# Design review: a minibinder for a DUF6915 domain-containing protein

The target is a DUF6915 domain-containing protein, possibly a single domain of it.

Target sequence: MNSWNHAVSAARKWGGEPDHYIAVEEFLDSSKEIFGDVRHRSMYHHTAGVWLCQRIFGRTITVPKINGHGSVDIPVRLIAERHVIEDLGWLPSPADYIAGMPIKPWMSGSQRKELPLSHLLQGEPA

The site is mostly helical. Target F27, W51, L52 and I56 form a hydrophobic patch beside R55, while a second stretch runs from S30 through E33, I34 and the F35–G36 loop to R39 and M43.

Starting binder, 73 residues: SSPFDDYLVQFAKYLHDVFKVLRVRRKELGLRPEELSRDIIRDAMEEVAPKFGNQFSVEESTNFIVGFRDGFQ

Here is the predicted structure of the unmutated complex.
């Protein structure tokens, strides 16, 4: 689901217009600019990404009430959680992504002999 | 909130602005995200850095993003 469709979904759920939500939705999807597939979601589609949204956009977003006068404050936590759940079917933590990562020989110091020394010192240009 | 939390939030804001620049640059060049060179990413980091008072090292920030991307490829 793209960011606009998430924003339309949020507006149908809580009122207002998609434009009230699009900034939060686009932030969560912004890692698409450095990933070519759904793995972009590993950057923000988790509980830490939800925490970041609340720090960046504030605790709430104010929208007009559905079919009424006045306004309502929608928790940014709920907006961000809904985005993630719409994409993944649940709300993972960062640890859930890490648990799915393959273990590589270079992650252990005891396997260092399998890596060339120049690889370990790649910050040194020729 | 802690000073570390505030720094992290500012870094996330910095990256968001960098990603907006990269979206424009990538589309202008007809590139897929995985085809963005280190130099293109660094140039976007440099373009945004003054907006954040240059508090984030362009070199270190570029290393972080390239490392994060390439760890899944």
């Amino acid at each position: 689901m793209n960011s606009w469709n998430h924003a339309v979904s949020a507006a149908r759920k809580w009122g207002g217009e998609p434009d009230h939500y699009i900034a939060v939705e686009e932030f969560l999807d912004s890692s698409k600019e450095i990933f070519g597939d759904v793995r972009h979601r590993s950057m923000y589609h988790h509980t830490a990404g939800v925490w970041l949204c609340q720090r960046i956009f504030g605790r709430t977003i104010t929208v007009p009430k559905i079919n009424g006068h006045g306004s309502v404050d929608i928790p940014v936590r709920l907006i961000a959680e809904r985005h993630v759940i719409e994409d993944l079917g649940w709300l993972p933590s960062p640890a859930d992504y890490i648990a799915g990562m393959p273990i590589k020989p270079w992650m252990s110091g005891s396997q260092r002999k399998e890596l060339p020394l120049s690889h370990l010192l790649q910050g040194e240009p020729a | 909130s802690s000073p570390f939390d505030d720094y992290l939030v500012q870094f996330a804001k910095y990256l968001h602005d960098v990603f907006k620049v990269l979206r424009v640059r990538r589309k202008e060049l007809g590139l897929r995200p995985e085809e963005l060179s280190r130099d293109i990413i660094r140039d976007a980091m440099e373009e945004v850095a003054p907006k954040f008072g240059n508090q984030f090292s362009v070199e270190e920030s570029t290393n972080f993003i390239v490392g994060f991307r390439d760890g899944f490829q």

Binder helix 1 spans the site from target R55 to E33. Binder loop residue P33 and helix 3 close around target I34 and F35. All structures here are predicted, and the binding outcomes are computed from them, not measured. Each mutant is built on and compared with the incumbent, the best design so far.

## Helix 3 and the middle of helix 1

F68L is predicted to strengthen binding to the target. On binder helix 3, F68 lies against target F35 and M43, whereas leucine keeps only F35. Losing a contact does not explain a gain, but the smaller side chain may fit more comfortably here. L68 carries forward.

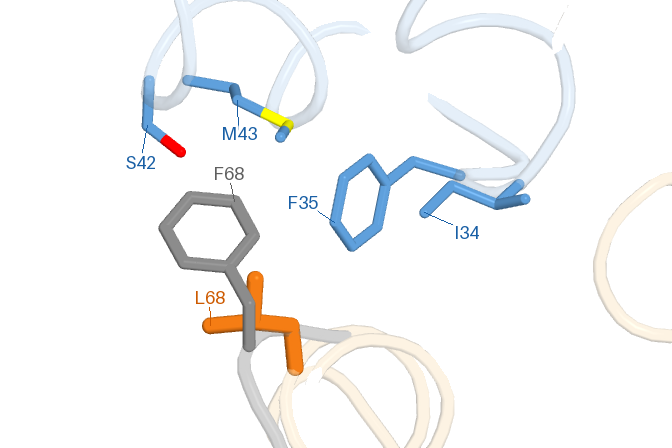
F68L, with the old side chain in gray, the new one in orange and target I34, F35, S42 and M43 in blue. The close-ups each come from a single predicted structure, whose polar contacts are dashed; the discussion ignores those that don't recur across predictions.

In simulations of the complex, the F19N/E60R/F72W mutant is predicted to bind less favorably than the incumbent. On binder helix 1, N19 hydrogen-bonds to the backbone of target S30, K32 and E33, but gives up the ring's packing against I34 and M43. Binder W72 leaves target F35 for S42, Y97, G100 and M101, and binder position 60 has no stable contact either way. The pose shifts. Lost hydrophobic packing is a plausible cost, though no swap is isolated.

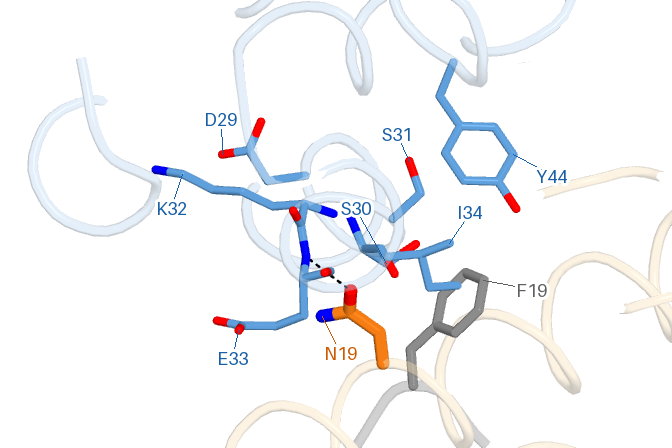
F19N beside target D29 through I34 and Y44.

The computed verdict on H16F/R23K/E60D is improved binding. Binder H16 touches only target F27, while phenylalanine also reaches E26 and S30. Binder K23 rests against target E33 as arginine did, and D60 has no lasting partner on the target. A nonpolar ring may cover this helix face better, but the gain belongs to the set, and all three swaps enter the incumbent.

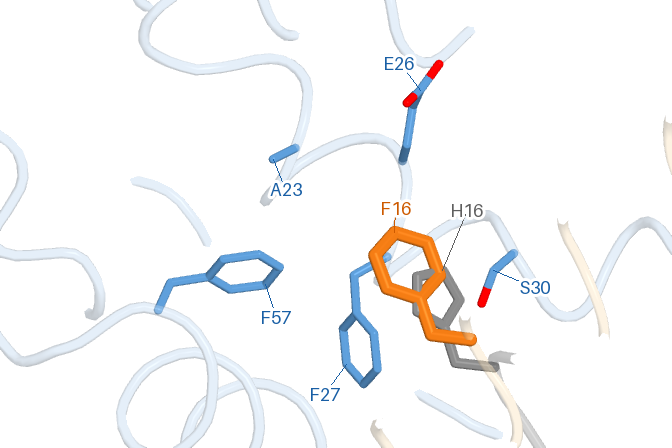
H16F with target A23, E26, F27, S30 and F57.

F72H weakens predicted binding. Binder F72 meets target F35 and R39 in the starting design, but has no stable contact in this incumbent, and neither does histidine. The differences lie elsewhere: binder L68 loses target F35, and binder L8 gains target W51. The more polar ring may loosen the end of helix 3 indirectly.

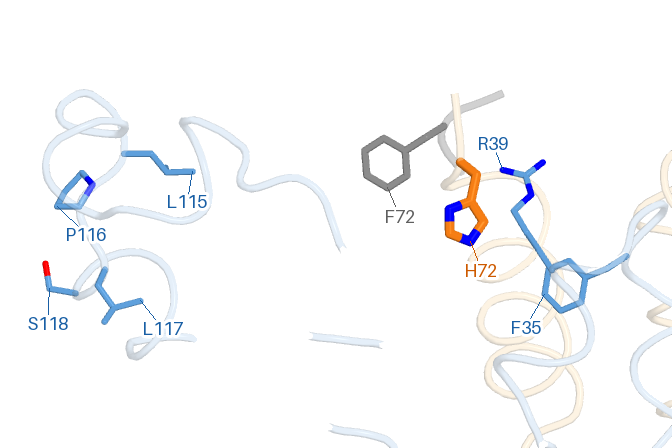
F72H with target F35, R39 and L115 through S118.

Modelled with the target, V9L/L68F/F72Q binds far less favorably than the incumbent. The mutant has no reliable pose, so its contacts cannot be read. It enlarges binder V9, which sits against target W51 and R55, reverses the helpful swap at 68 and makes 72 polar. Any of these could contribute.

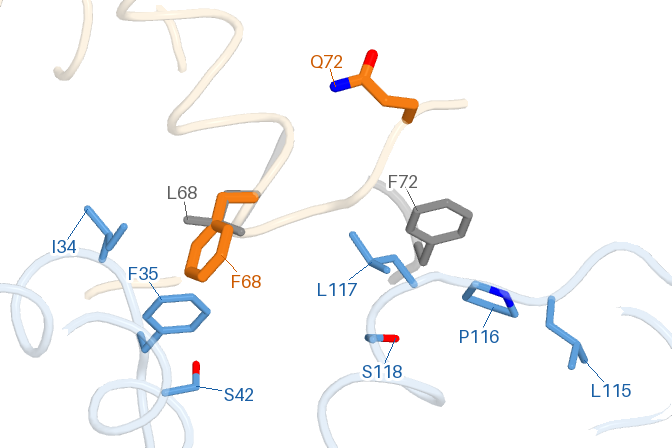
F72Q and L68F, laid onto the incumbent's pose, near target I34, F35, S42 and L115 through S118.

For L15V/F16I/I65M, the prediction is greatly reduced binding. Here too the binder cannot be placed with confidence. In the incumbent, binder L15 grazes target M43 and Y44, F16 covers target E26, F27 and S30, and I65 meets target I34. Adjacent β-branched residues may suit helix 1 poorly, although that is only an inference.

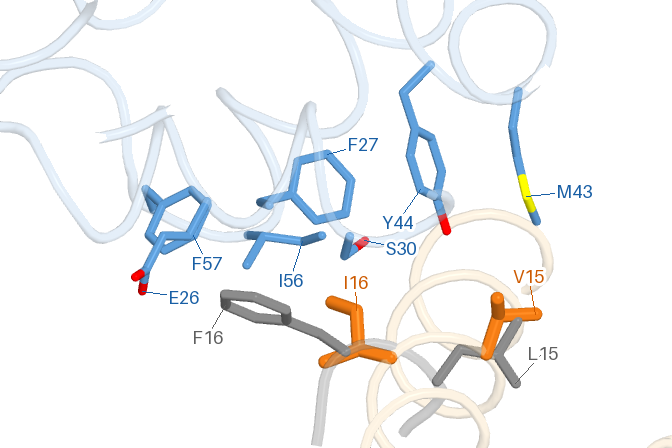
F16I and L15V among target E26, F27, S30, M43, Y44, I56 and F57.

S1W/L68I/F72W is expected to weaken binding sharply. At the binder's N-terminus, W1 replaces serine's hydrogen bond to target R55 with packing. Binder I68 keeps target F35, W72 meets target R39 and S42 and makes a backbone hydrogen bond with R39, and binder I41 picks up target I34. These contacts do not account for so large a drop.

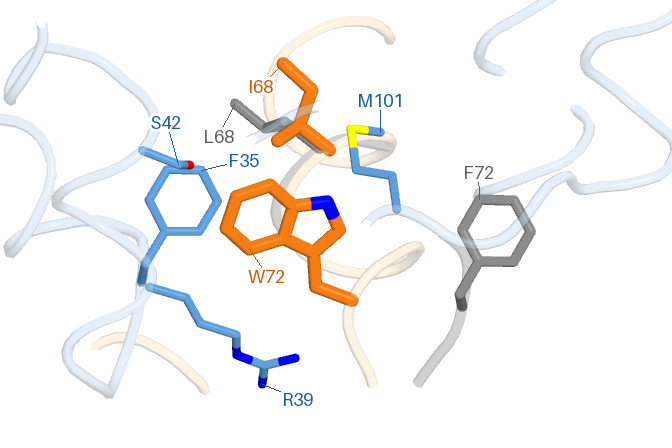
F72W and L68I near target F35, R39, S42 and M101, with the old binder laid onto the new pose.

## Helix 1 along the target's helices

In simulation, K13L is predicted to bind less favorably than the incumbent. Both side chains lean on target I56, so the contacts offer no explanation. Lysine may already supply enough packing through its methylene groups while keeping its charged tip in water.

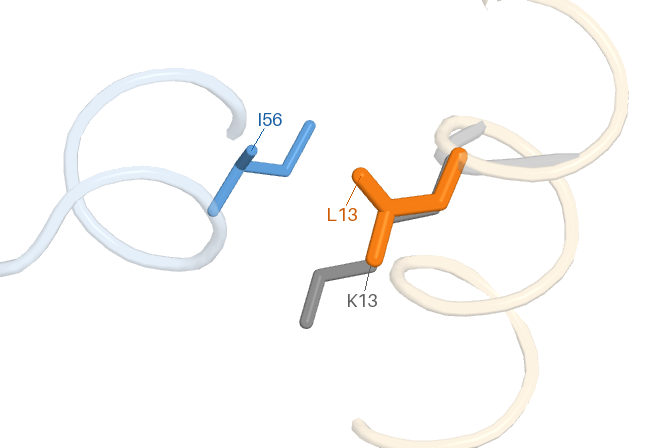
K13L next to target I56.

The modelled verdict on L15I is reduced binding. Either residue only brushes target M43 and Y44, but in the mutant binder A12 loses target F27. Moving the branch closer to the backbone may disturb how the neighboring helical turn sits.

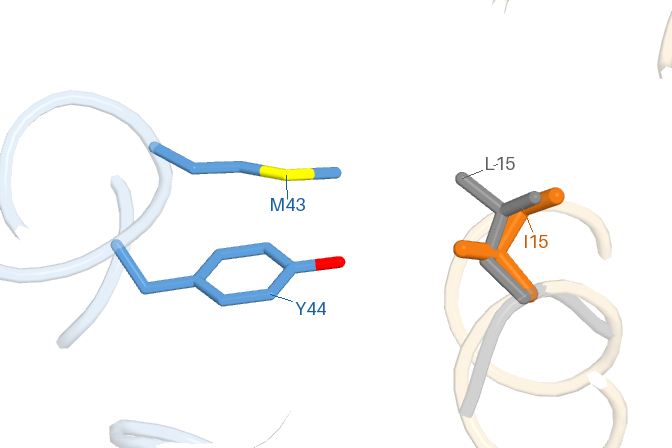
L15I near target M43 and Y44.

F16M is predicted to weaken binding. Methionine retains target F27 but lets go of E26 and S30, leaving the same narrow footprint as the original histidine. This single swap suggests that the broad phenyl ring matters, and that hydrophobicity alone is not enough.

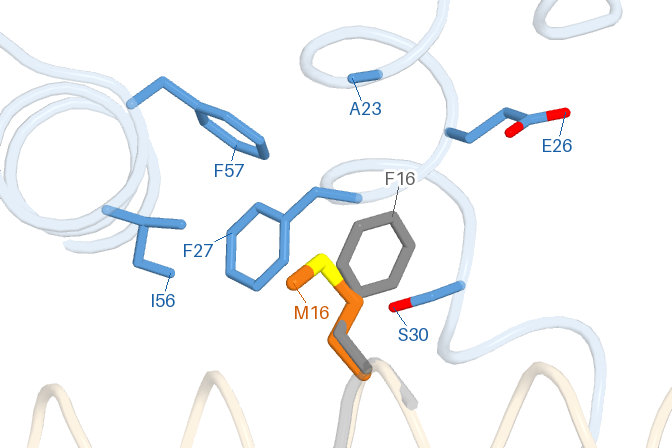
F16M with target A23, E26, F27, S30, I56 and F57.

In complex with the target, the K23N/I65L/F72Y mutant is expected to bind less favorably than the incumbent. Binder N23 stays against target E33 and adds a hydrogen bond to it, while binder L65 keeps target I34. Neither ring at 72 engages the target consistently. Nothing in these contacts explains the decline.

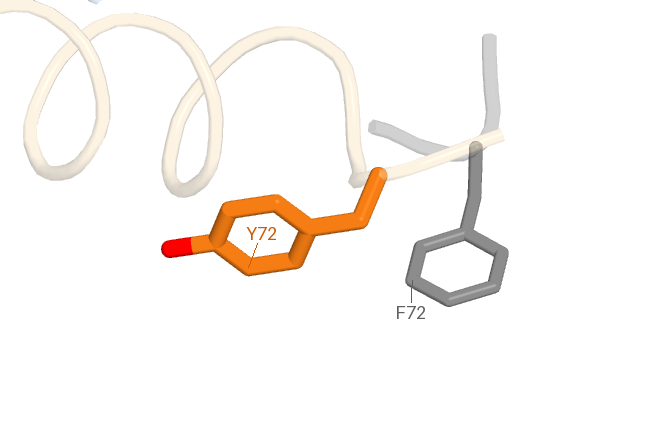
F72Y, with the old binder laid onto the new pose and no target residue close enough to draw.

## The binder loop and its flanking helices

The computed verdict on D5M/A12M/P33Y is much reduced binding, and no trustworthy pose emerges. In the incumbent, binder D5 touches target W51, A12 faces target F27 and L52, and P33 nestles against target E33 through G36. All three swaps add bulk at the interface, so crowding is a possible cause.

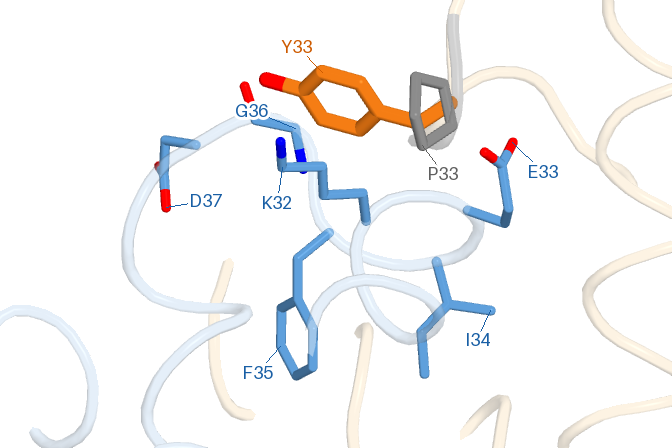
P33Y, laid onto the incumbent's pose, beside target K32 through D37.

D5E/L22V/K23R strengthens predicted binding. Binder E5 keeps target W51 and forms a salt bridge to R55 that the incumbent's shorter aspartate lacks. Arginine, back at 23, adds a salt bridge to target E33. Binder V22 skims target E33 and I34, and binder L36 gains target I34. Charge pairing at both ends of helix 1 is a reasonable explanation, though the swaps are not separated. All three carry forward.

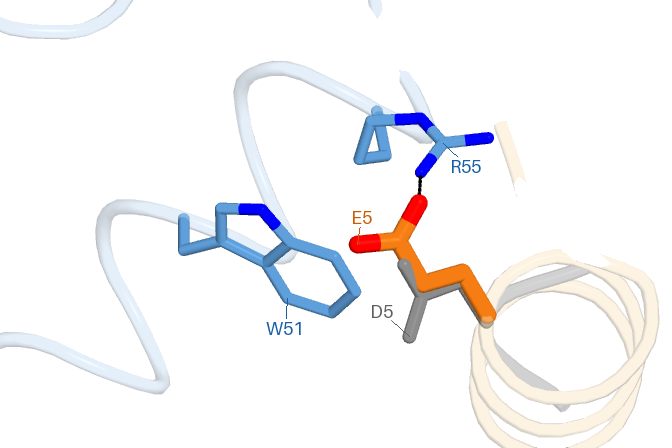
D5E with target W51 and R55.

In the modelled complex, A12I/K13L/P33Q binds far less favorably than the new incumbent. Binder I12 keeps target F27 but trades L52 for Y44, and binder V9 loses target W51, as if extra bulk displaced helix 1. Binder L13, unfavorable alone earlier, still meets target I56. Binder Q33 preserves proline's contacts and adds a hydrogen bond to the backbone of target K32, which does not rescue the set.

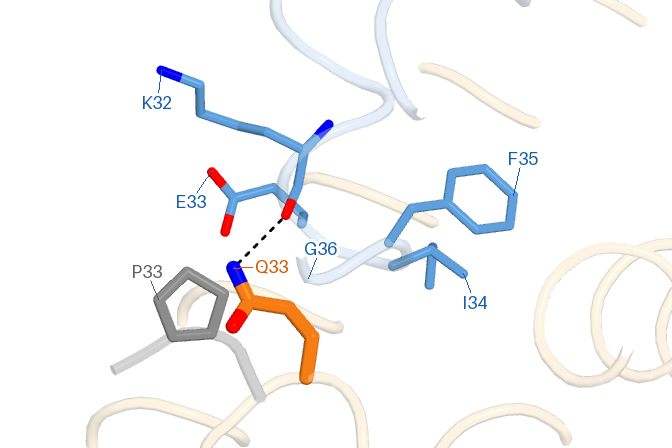
P33Q beside target K32 through G36.

The predicted verdict on P33L is reduced binding. Leucine holds target E33 and I34 but loses F35 and G36, and binder I41 replaces L36 against target I34. Proline's compact, rigid ring probably helps shape the loop to this surface.

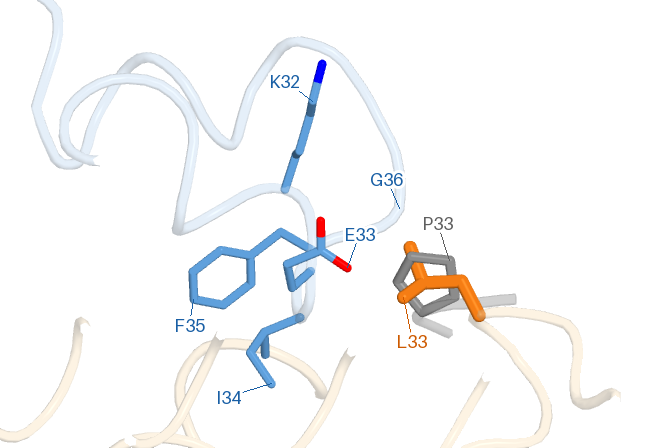
P33L with target K32, E33, I34, F35 and G36.

F16E/I65L/F72I is predicted to weaken binding greatly. Binder E16 keeps target F27 and hydrogen-bonds to S30, but no longer packs against E26 or S30. Binder L65 still meets target I34. In this incumbent F72 lies against target F35 and R39, and isoleucine keeps both but loses the backbone hydrogen bond to R39. A carboxylate near target F27 and acidic E26 may be costly, though its share is unknown.

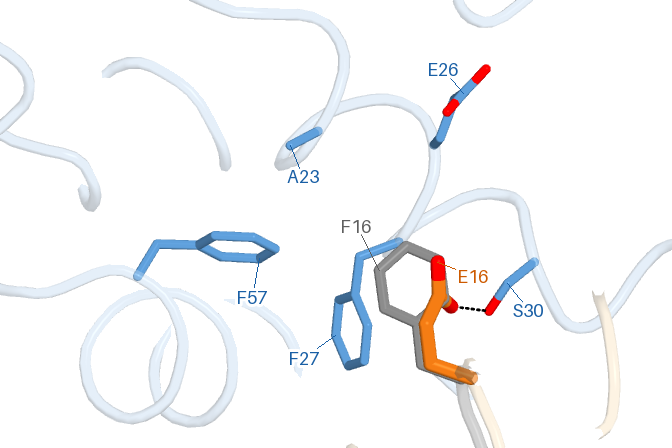
F16E among target A23, E26, F27, S30 and F57.

## The whole interface

The best design is the starting binder with D5E/H16F/L22V/E60D/F68L. Its interface is confidently modelled, and its predicted binding is far better than that of the start.

Final sequence: SSPFEDYLVQFAKYLFDVFKVVRVRRKELGLRPEELSRDIIRDAMEEVAPKFGNQFSVEDSTNFIVGLRDGFQ

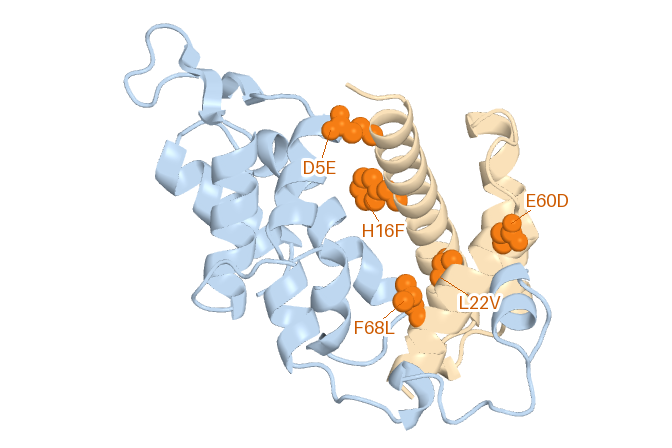
The final complex, with the target in pale blue, the binder in pale orange and side chains that differ from the start as orange spheres.

The predictions favor a binder helix 1 with a nonpolar middle and charged ends. Binder F16 covers target E26, F27 and S30, F19 reaches target I34 and M43, and the small V9 and A12 fit against target W51 and L52, respectively. Acidic binder residues at 5 and 6 pair with target R55, and arginines at 23 and 26 pair with target E33. Around target I34 and F35, the preferred binder residues are P33, I65, L68 and F72.

Single swaps support binder K13, L15, F16, P33, L68 and F72, each against one alternative. Combined swaps argue more tentatively against bulk at 9 and 12 and polar side chains at 16 and 19. Avoid trading close nonpolar packing for extra hydrogen bonds, since the mutants that do so are predicted to bind less well.